Two Helices on a Greasy Groove: Mutants Against a Sporulation Phosphotransferase

The target is sporulation initiation phosphotransferase F, from the Rhizobium/Agrobacterium group, and the sequence shown may be one domain of it. The site poses a mixed chemical problem. Its middle is greasy, with leucine, valine, isoleucine and methionine side chains, but charged residues stand around that middle, and a glycine-rich loop offers exposed backbone. A binder has to cover the grease without leaving the polar groups unanswered.

Target sequence: MHEAGLTVLVVEDEPIIRFTLTDVLEEAGYTVLEASNVLEAVAIIGKVHTISAVVTDIDMPGGLSGIDLVHMLDTCQQHISVIVTSGGHAPDTLHLPADARFFSKPYHFDDIFFALRAGFAAKAKSASRKRLSRSGG

The starting binder is a 65-residue minibinder that meets this site with two helices.

Starting binder sequence: MEESEEAIEILEAFERLAKKIFEEFFKFARESDMSPEELEELLMDLLEFLYKFGEGVIEKILRQQ

Backbone model:
């Protein structure tokens, strides 16, 4: 399956982690956008309407948390597949949406690839179902 | 009454998150040396996101009737 042209936003404050993940995703054929905090991520999402997935760290500094980002995306950008990573303590992933995927650091890049592919397949299936379904609810 | 209370909770969550976005923007604007034009562009991008966020909130409330 060919994912060329799909856009992934990487939200990560650690530059080495962010750049490494960006390089690996670009080598796999994705278009990658980068943010180092949640405010930048929100601005990019407001500007760029073709984002298909977000891979976000939740242990970032600032008044907006990665959990805040995930909640906002679940509310207003449901077509975007969300992958959550954490390098903090044991995962306390309270209130993550059911279709968000969580990985503790250190994670294997293969896990991120499989999660992205699974998320894209799920979003494509949901979009097709909505087109075929005309529920007036 | 329960539908009213759920709608209020949804609106309060929106207000909280919108307020956090503006607070972070103003903190960033105070601490950065970006030009006024660059800050305006950043603000416009954030407002576009907030518009979509607000639409999602309204749709959620309307689905509950």

Helix 1 of the binder brings L17, K20, I21 and E24 to the target's D68, M72, L64 and G63. Helix 2 brings D45, L46, E48, F49 and F53 to a stretch running from the target's L39 to H49, and to M72, T75 and C76. Structures and outcomes alike are computed: a structure prediction model judges the interface of each variant, and nothing here is measured. Each mutant is compared with the baseline, the best design so far.

1. The first mutant carries L46Q, in helix 2 of the binder. It is predicted to impair binding by a large margin, so the baseline stays. In the baseline, L46 lies against the target's L39, V42 and A43, all nonpolar. With Q46 the model settles on no reliable pose, so there are no new contacts to read. A likely reason is that a polar amide is a poor match for a greasy pocket.

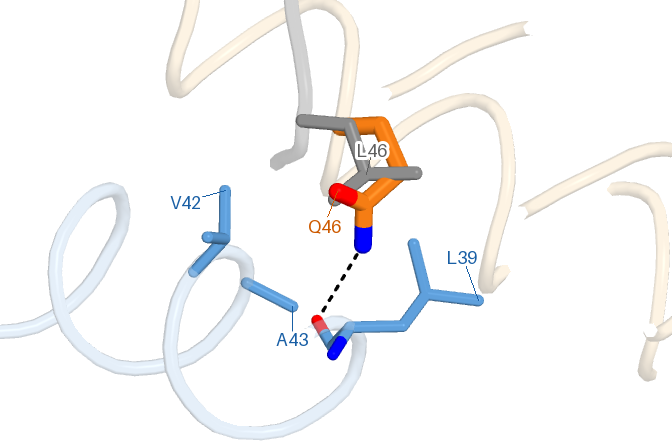
L46Q on the binder, old side chain in gray and new one in orange, with target residues L39, V42 and A43 in blue. The close-ups each come from a single predicted structure, whose polar contacts are dashed; a bond that most other predictions lack is treated as absent in the text.

2. Next comes K20M, in helix 1. Predicted binding is far weaker, and the baseline is kept. K20 rests on the target's L64 and forms a salt bridge with its D68. M20 still rests on L64, but the salt bridge is gone. Methionine is uncharged, so the loss of a positive charge near D68 probably matters here.

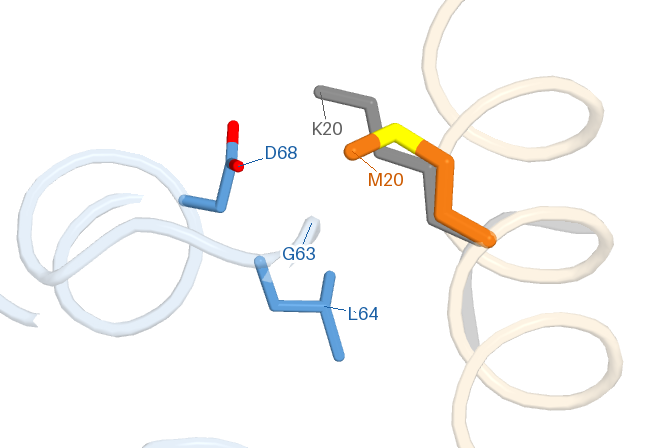
K20M on the binder, with target residues G63, L64 and D68.

3. This mutant makes two changes, F28H in helix 1 and D45N in helix 2. Predicted affinity is about the same, and the baseline does not move. F28 only brushes the target's L39, while H28 makes fuller contact with it. N45 stays against A43 and K47, as D45 does. Asparagine gives up the negative charge facing K47, but the binder's E41 now pairs with that lysine, which may compensate.

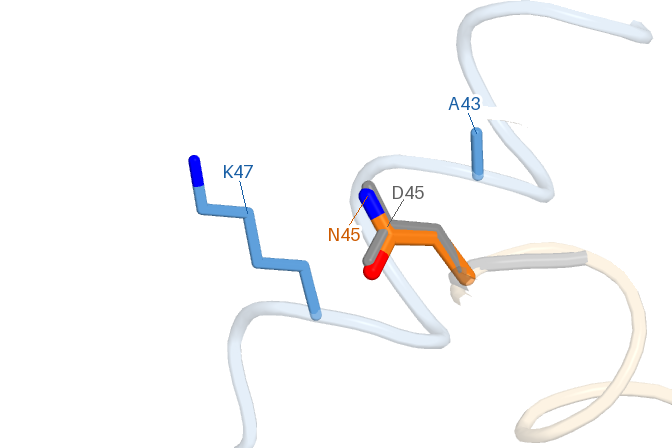
D45N on the binder, with target residues A43 and K47.

4. E24R, in helix 1, is expected to be a much weaker binder. The baseline stands. E24 touches the target's L39, G63 and L64, and its side chain hydrogen-bonds to the backbone of G63. R24 keeps only L64. The change reverses the charge and loses the hydrogen bond, and that loss is the plainest candidate for the cause.

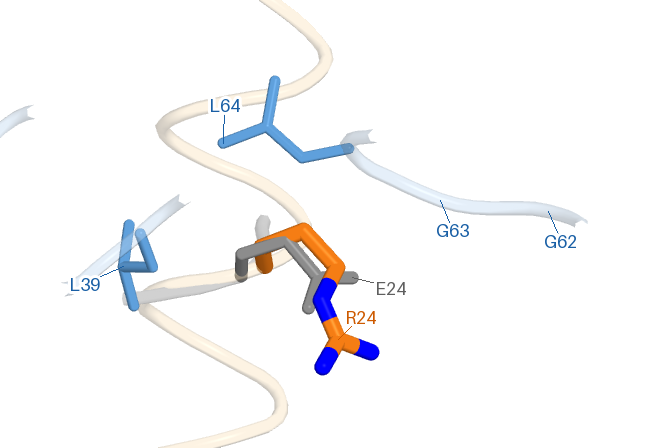
E24R on the binder, with target residues L39, G62, G63 and L64.

5. Here E24D in helix 1 is joined by F53M in helix 2. The pair is predicted to weaken binding, and the baseline carries on. D24 has the same charge as E24 but a shorter side chain; it reaches L39 and loses both G63 and L64. M53 holds the target's M72 and C76 but drops T75. Both positions lose contacts, so the blame can't be divided between them.

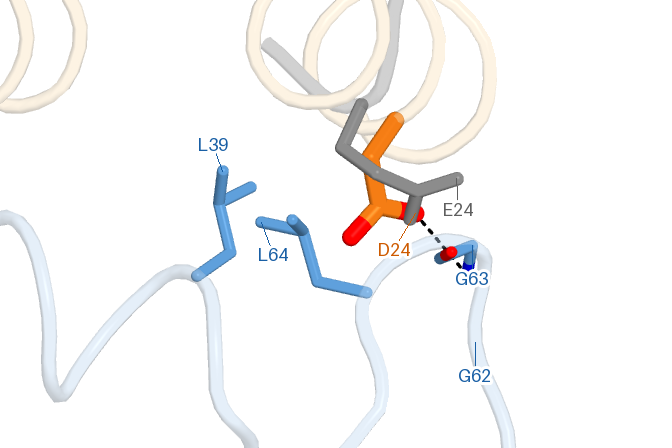
E24D on the binder, with target residues L39, G62, G63 and L64.

6. Two tryptophans go into helix 1 together, I21W and E24W. Predicted affinity is far lower, so neither is carried forward. In the baseline, I21 sits on the target's L64 and E24 holds the G63 backbone. The model gives no trustworthy pose for the double mutant. Two bulky rings may simply be too much for the space, though the pair doesn't show which one does the harm.

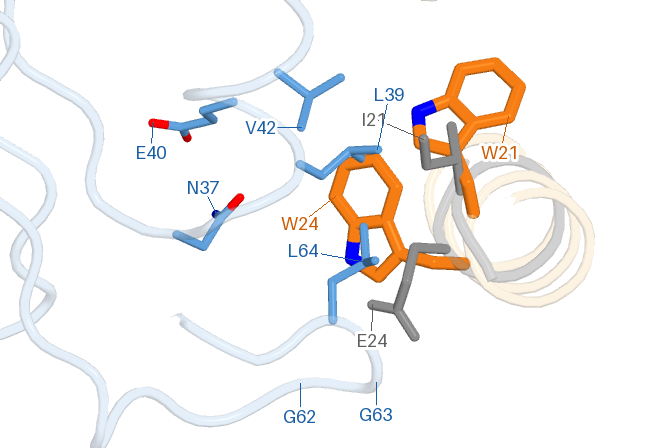
E24W and I21W laid onto the earlier design's pose, with target residues N37, L39, E40, V42, G62, G63 and L64.

7. F49W swaps one aromatic residue for a larger one in helix 2. It is predicted to impair binding strongly, and the baseline remains. F49 fits among the target's V42, I45, M72 and C76, at the greasy center of the site. W49 yields no dependable pose. Since both residues are aromatic, size is the likelier problem.

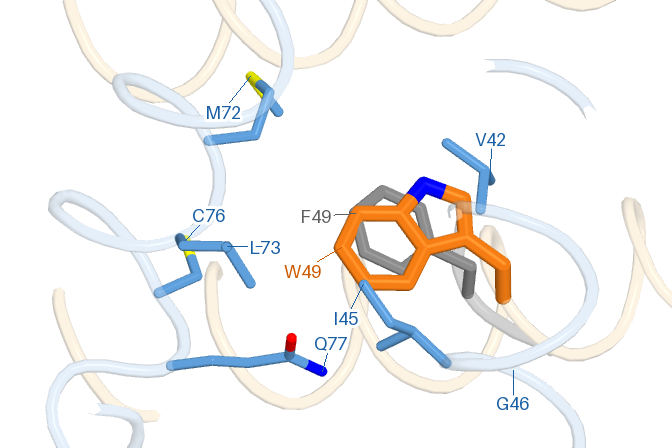
F49W on the binder, with target residues V42, I45, G46, M72, L73, C76 and Q77.

8. The same position changes again, now as F49M together with K52L, both in helix 2. Predicted binding is weaker, and the baseline holds. M49 touches the same four target residues as F49, and L52 makes only glancing contact with H49, C76 and Q77, much as K52 does with the last two. The contact list doesn't explain the drop. Losing the aromatic ring may contribute, but the changes come as a pair.

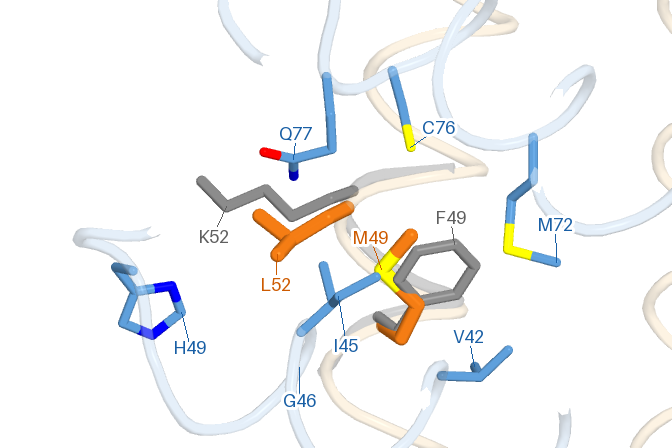
F49M and K52L on the binder, with target residues V42, I45, G46, H49, M72, C76 and Q77.

9. E24K puts a lysine at the helix 1 position that faces the glycine loop. Predicted affinity drops by a wide margin, and the baseline is unchanged. E24's hydrogen bond to the G63 backbone can no longer be counted on, because the model finds no convincing pose for K24. As with arginine, a positive charge seems a poor substitute for glutamate here.

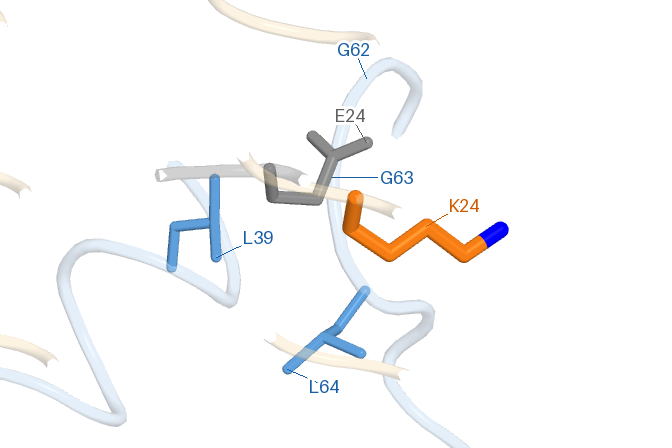
E24K on the binder, with target residues L39, G62, G63 and L64.

10. K52F, near the end of the helix 2 contact surface, leaves predicted binding about where it was. It is not carried forward. K52 grazes the target's C76 and Q77, whereas F52 settles against H49. One modest contact replaces another, which probably accounts for the flat result.

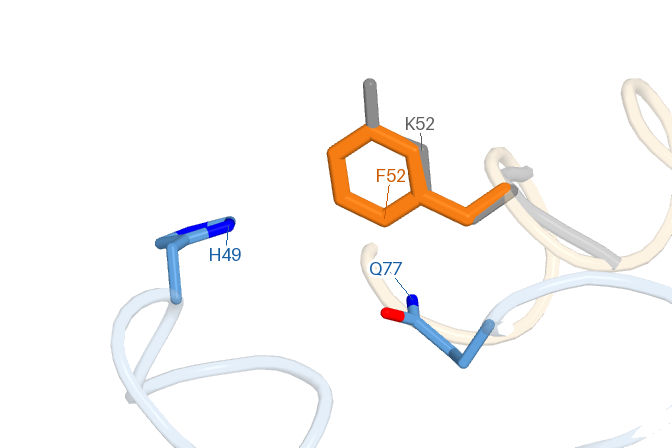
K52F on the binder, with target residues H49 and Q77.

11. This mutant combines L42I and L46V, both in helix 2. It is predicted to improve binding, and it becomes the new baseline. I42 just grazes the target's A43, as L42 does. V46 keeps V42 and A43 but gives up L39, so the contacts alone don't explain the gain. Valine is smaller than leucine yet still greasy, which may suit this spot, but the credit belongs to the pair.

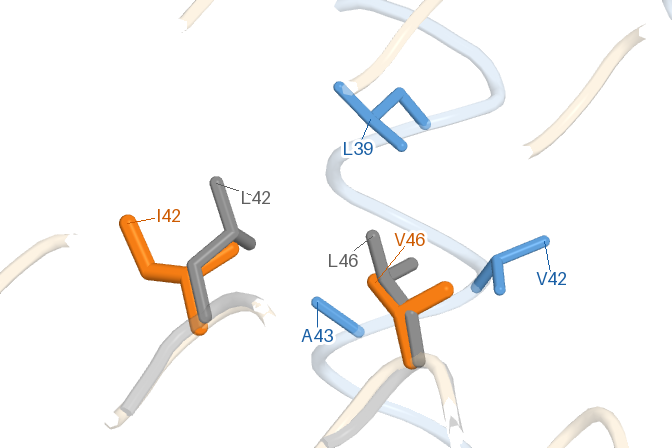
L46V and L42I on the binder, with target residues L39, V42 and A43.

12. On the new baseline, E24L in helix 1 and D45L in helix 2 replace two acids with leucines. The double mutant is expected to be a far weaker binder, and the baseline stays put. E24 bonds to the G63 backbone, and D45 lies against the target's A43 and K47. Neither leucine is placed reliably. Leucine can offer no charge or hydrogen bond at either site, a probable cost, though the shares are unknown.

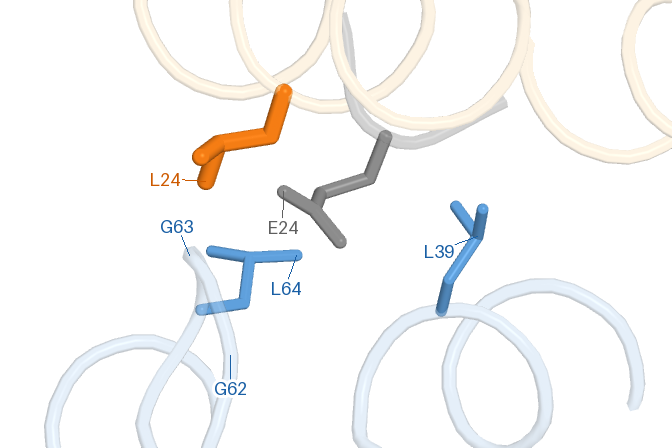
E24L on the binder, with target residues L39, G62, G63 and L64.

13. E24S and F25T sit side by side in helix 1. Together they are predicted to weaken binding, so the baseline is retained. S24 still touches L39 and hydrogen-bonds to the backbone of G62 in place of G63, but its contacts with G63 and L64 are lost. T25 only skims L39, as F25 does. Serine is shorter and uncharged, so it may be an incomplete stand-in for glutamate.

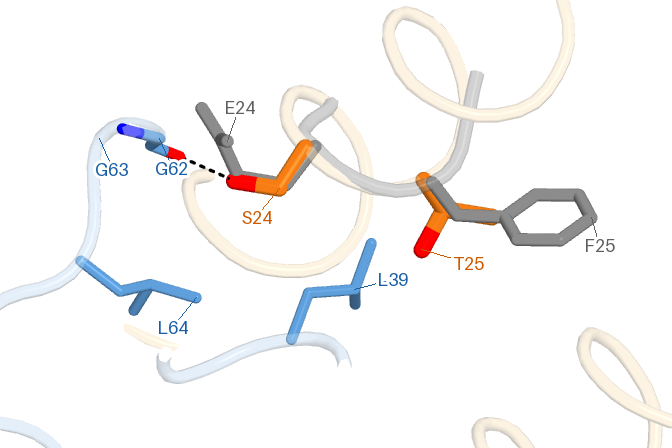
E24S and F25T on the binder, with target residues L39, G62, G63 and L64.

14. L17W in helix 1 and V46W in helix 2 add a large ring on each helix. Predicted binding is much weaker, and the baseline survives. L17 rests on the target's D68 and M72, and V46 on its V42 and A43. Neither tryptophan gets a pose worth reading. Excess bulk is a reasonable suspicion, but the two changes aren't separated.

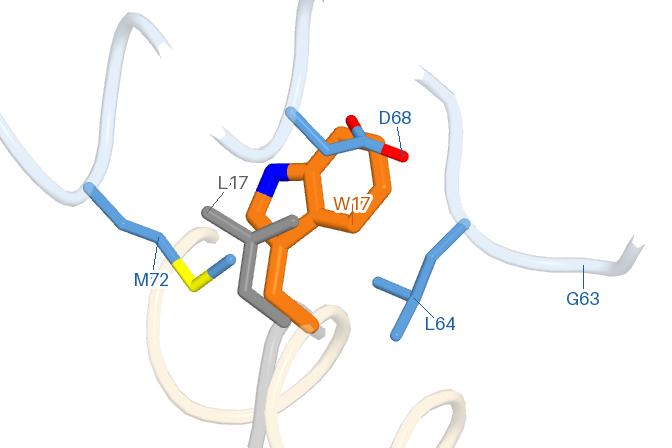
L17W laid onto the earlier design's pose, with target residues G63, L64, D68 and M72.

15. F53Y, in helix 2, adds a single hydroxyl group. Predicted affinity is higher, and this mutant takes over as the baseline. Y53 touches the same M72, T75 and C76 as F53. Elsewhere, the binder's K60 gains a salt bridge with the target's D74 and a contact with T75, and E24 reaches G62, while K20 loses its salt bridge with D68. The new K60 contacts may help, though how the hydroxyl leads to them isn't clear.

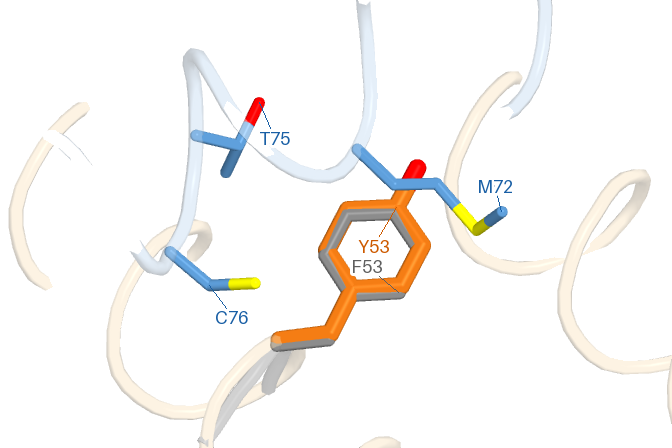
F53Y on the binder, with target residues M72, T75 and C76.

16. L17Y in helix 1 is paired with E38R in helix 2. Predicted binding is essentially unchanged, and the baseline stays. L17 lies on D68 and M72; Y17 keeps both, adds H71 and forms a hydrogen bond to D68. Position 38 has no lasting target contact before or after. Tyrosine is both greasy and polar, which probably lets it replace leucine without loss.

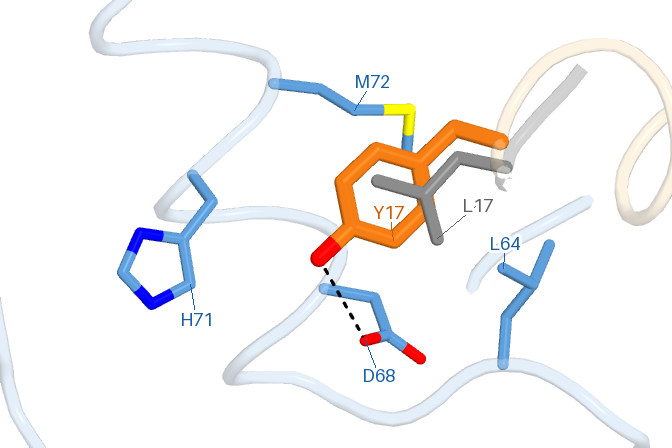
L17Y on the binder, with target residues L64, D68, H71 and M72.

17. L17Y returns, this time with L62K in helix 2. Again the model sees no real difference in affinity, and the baseline is not replaced. Y17 makes the same hydrogen bond to D68 and the same contacts with D68, H71 and M72. Neither L62 nor K62 holds the target steadily, so little effect from that position is unsurprising.

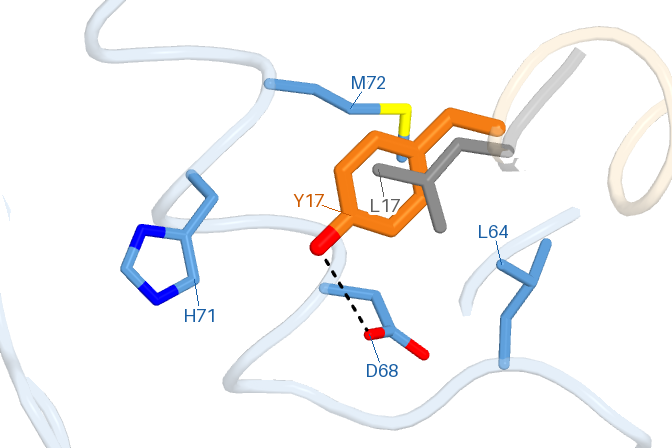
L17Y on the binder, in the mutant that also carries L62K, with target residues L64, D68, H71 and M72.

18. L17Y now comes with E12N, also in helix 1. Predicted binding stays level, as does the baseline. Y17 hydrogen-bonds to D68 and touches D68 and M72, this time without H71. Position 12 has no stable contact in either form. The extra hydrogen bond brings no visible gain, perhaps because leucine already serves well beside M72.

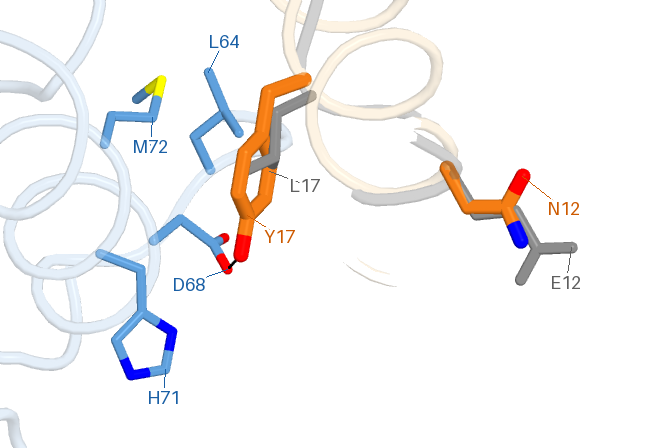
L17Y and E12N on the binder, with target residues L64, D68, H71 and M72.

19. S4R, near the start of helix 1, is combined with R63A, near the end of helix 2. Predicted affinity is about even with the baseline, which is kept. Neither position holds the target steadily before or after. Elsewhere, K20 regains its salt bridge with D68, while K60 loses its contact with T75. The gain and the loss may roughly cancel.

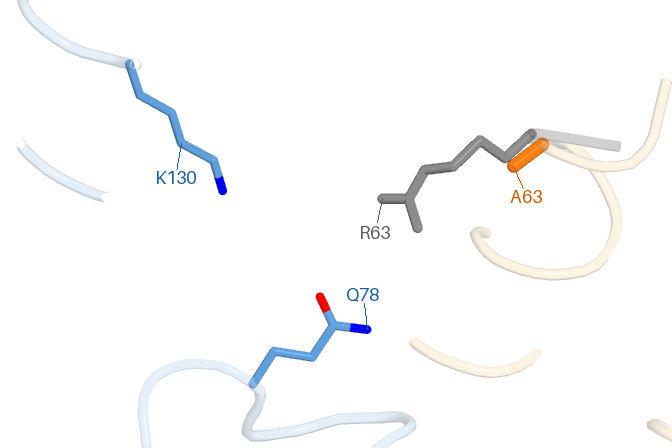
R63A on the binder, with target residues Q78 and K130.

The best design overall is therefore the F53Y mutant, which also carries L42I and L46V. It is predicted to bind better than the starting design.

Final binder sequence: MEESEEAIEILEAFERLAKKIFEEFFKFARESDMSPEELEEILMDVLEFLYKYGEGVIEKILRQQ

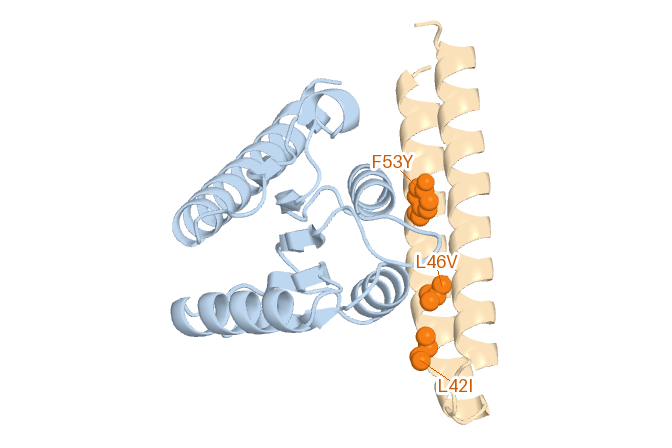
The whole final complex, target in pale blue and binder in pale orange, with the side chains that differ from the start as orange spheres.

What, then, does this target want from a binder? The predictions favor a greasy core on helix 2. F49 sits at its center, against the target's V42, I45, M72 and C76, and the model favors phenylalanine there: tryptophan alone does badly, and methionine does worse in a pair. Position 46, facing V42 and A43, calls for a compact nonpolar side chain. Glutamine fails there by itself, valine is part of a better pair, and tryptophan is part of a much worse one. At position 53, beside M72, T75 and C76, tyrosine is favored over phenylalanine, and that comparison is clean.

On helix 1, the predictions strongly favor glutamate at position 24, where its side chain can bond to the backbone of G63. Lysine and arginine each fail alone; aspartate, serine, leucine and tryptophan also lose, but always with a partner change. K20 is best left as lysine, since methionine does much worse. Its salt bridge with D68 can't be the whole story, because the final design lacks it. Position 17 accepts leucine or tyrosine against D68 and M72, while tryptophan appears only in a failed pair.

Around the edge, an acid or asparagine at position 45 appears compatible with A43 and K47, though asparagine was tried only alongside F28H. K60 can reach D74 and is worth keeping. Positions that hold no steady contact, such as 4, 12, 38, 62 and 63, shift the prediction little in the pairs tried. The main things to avoid are polar groups in the greasy core, positive charge at position 24, and oversized rings where the fit is already close.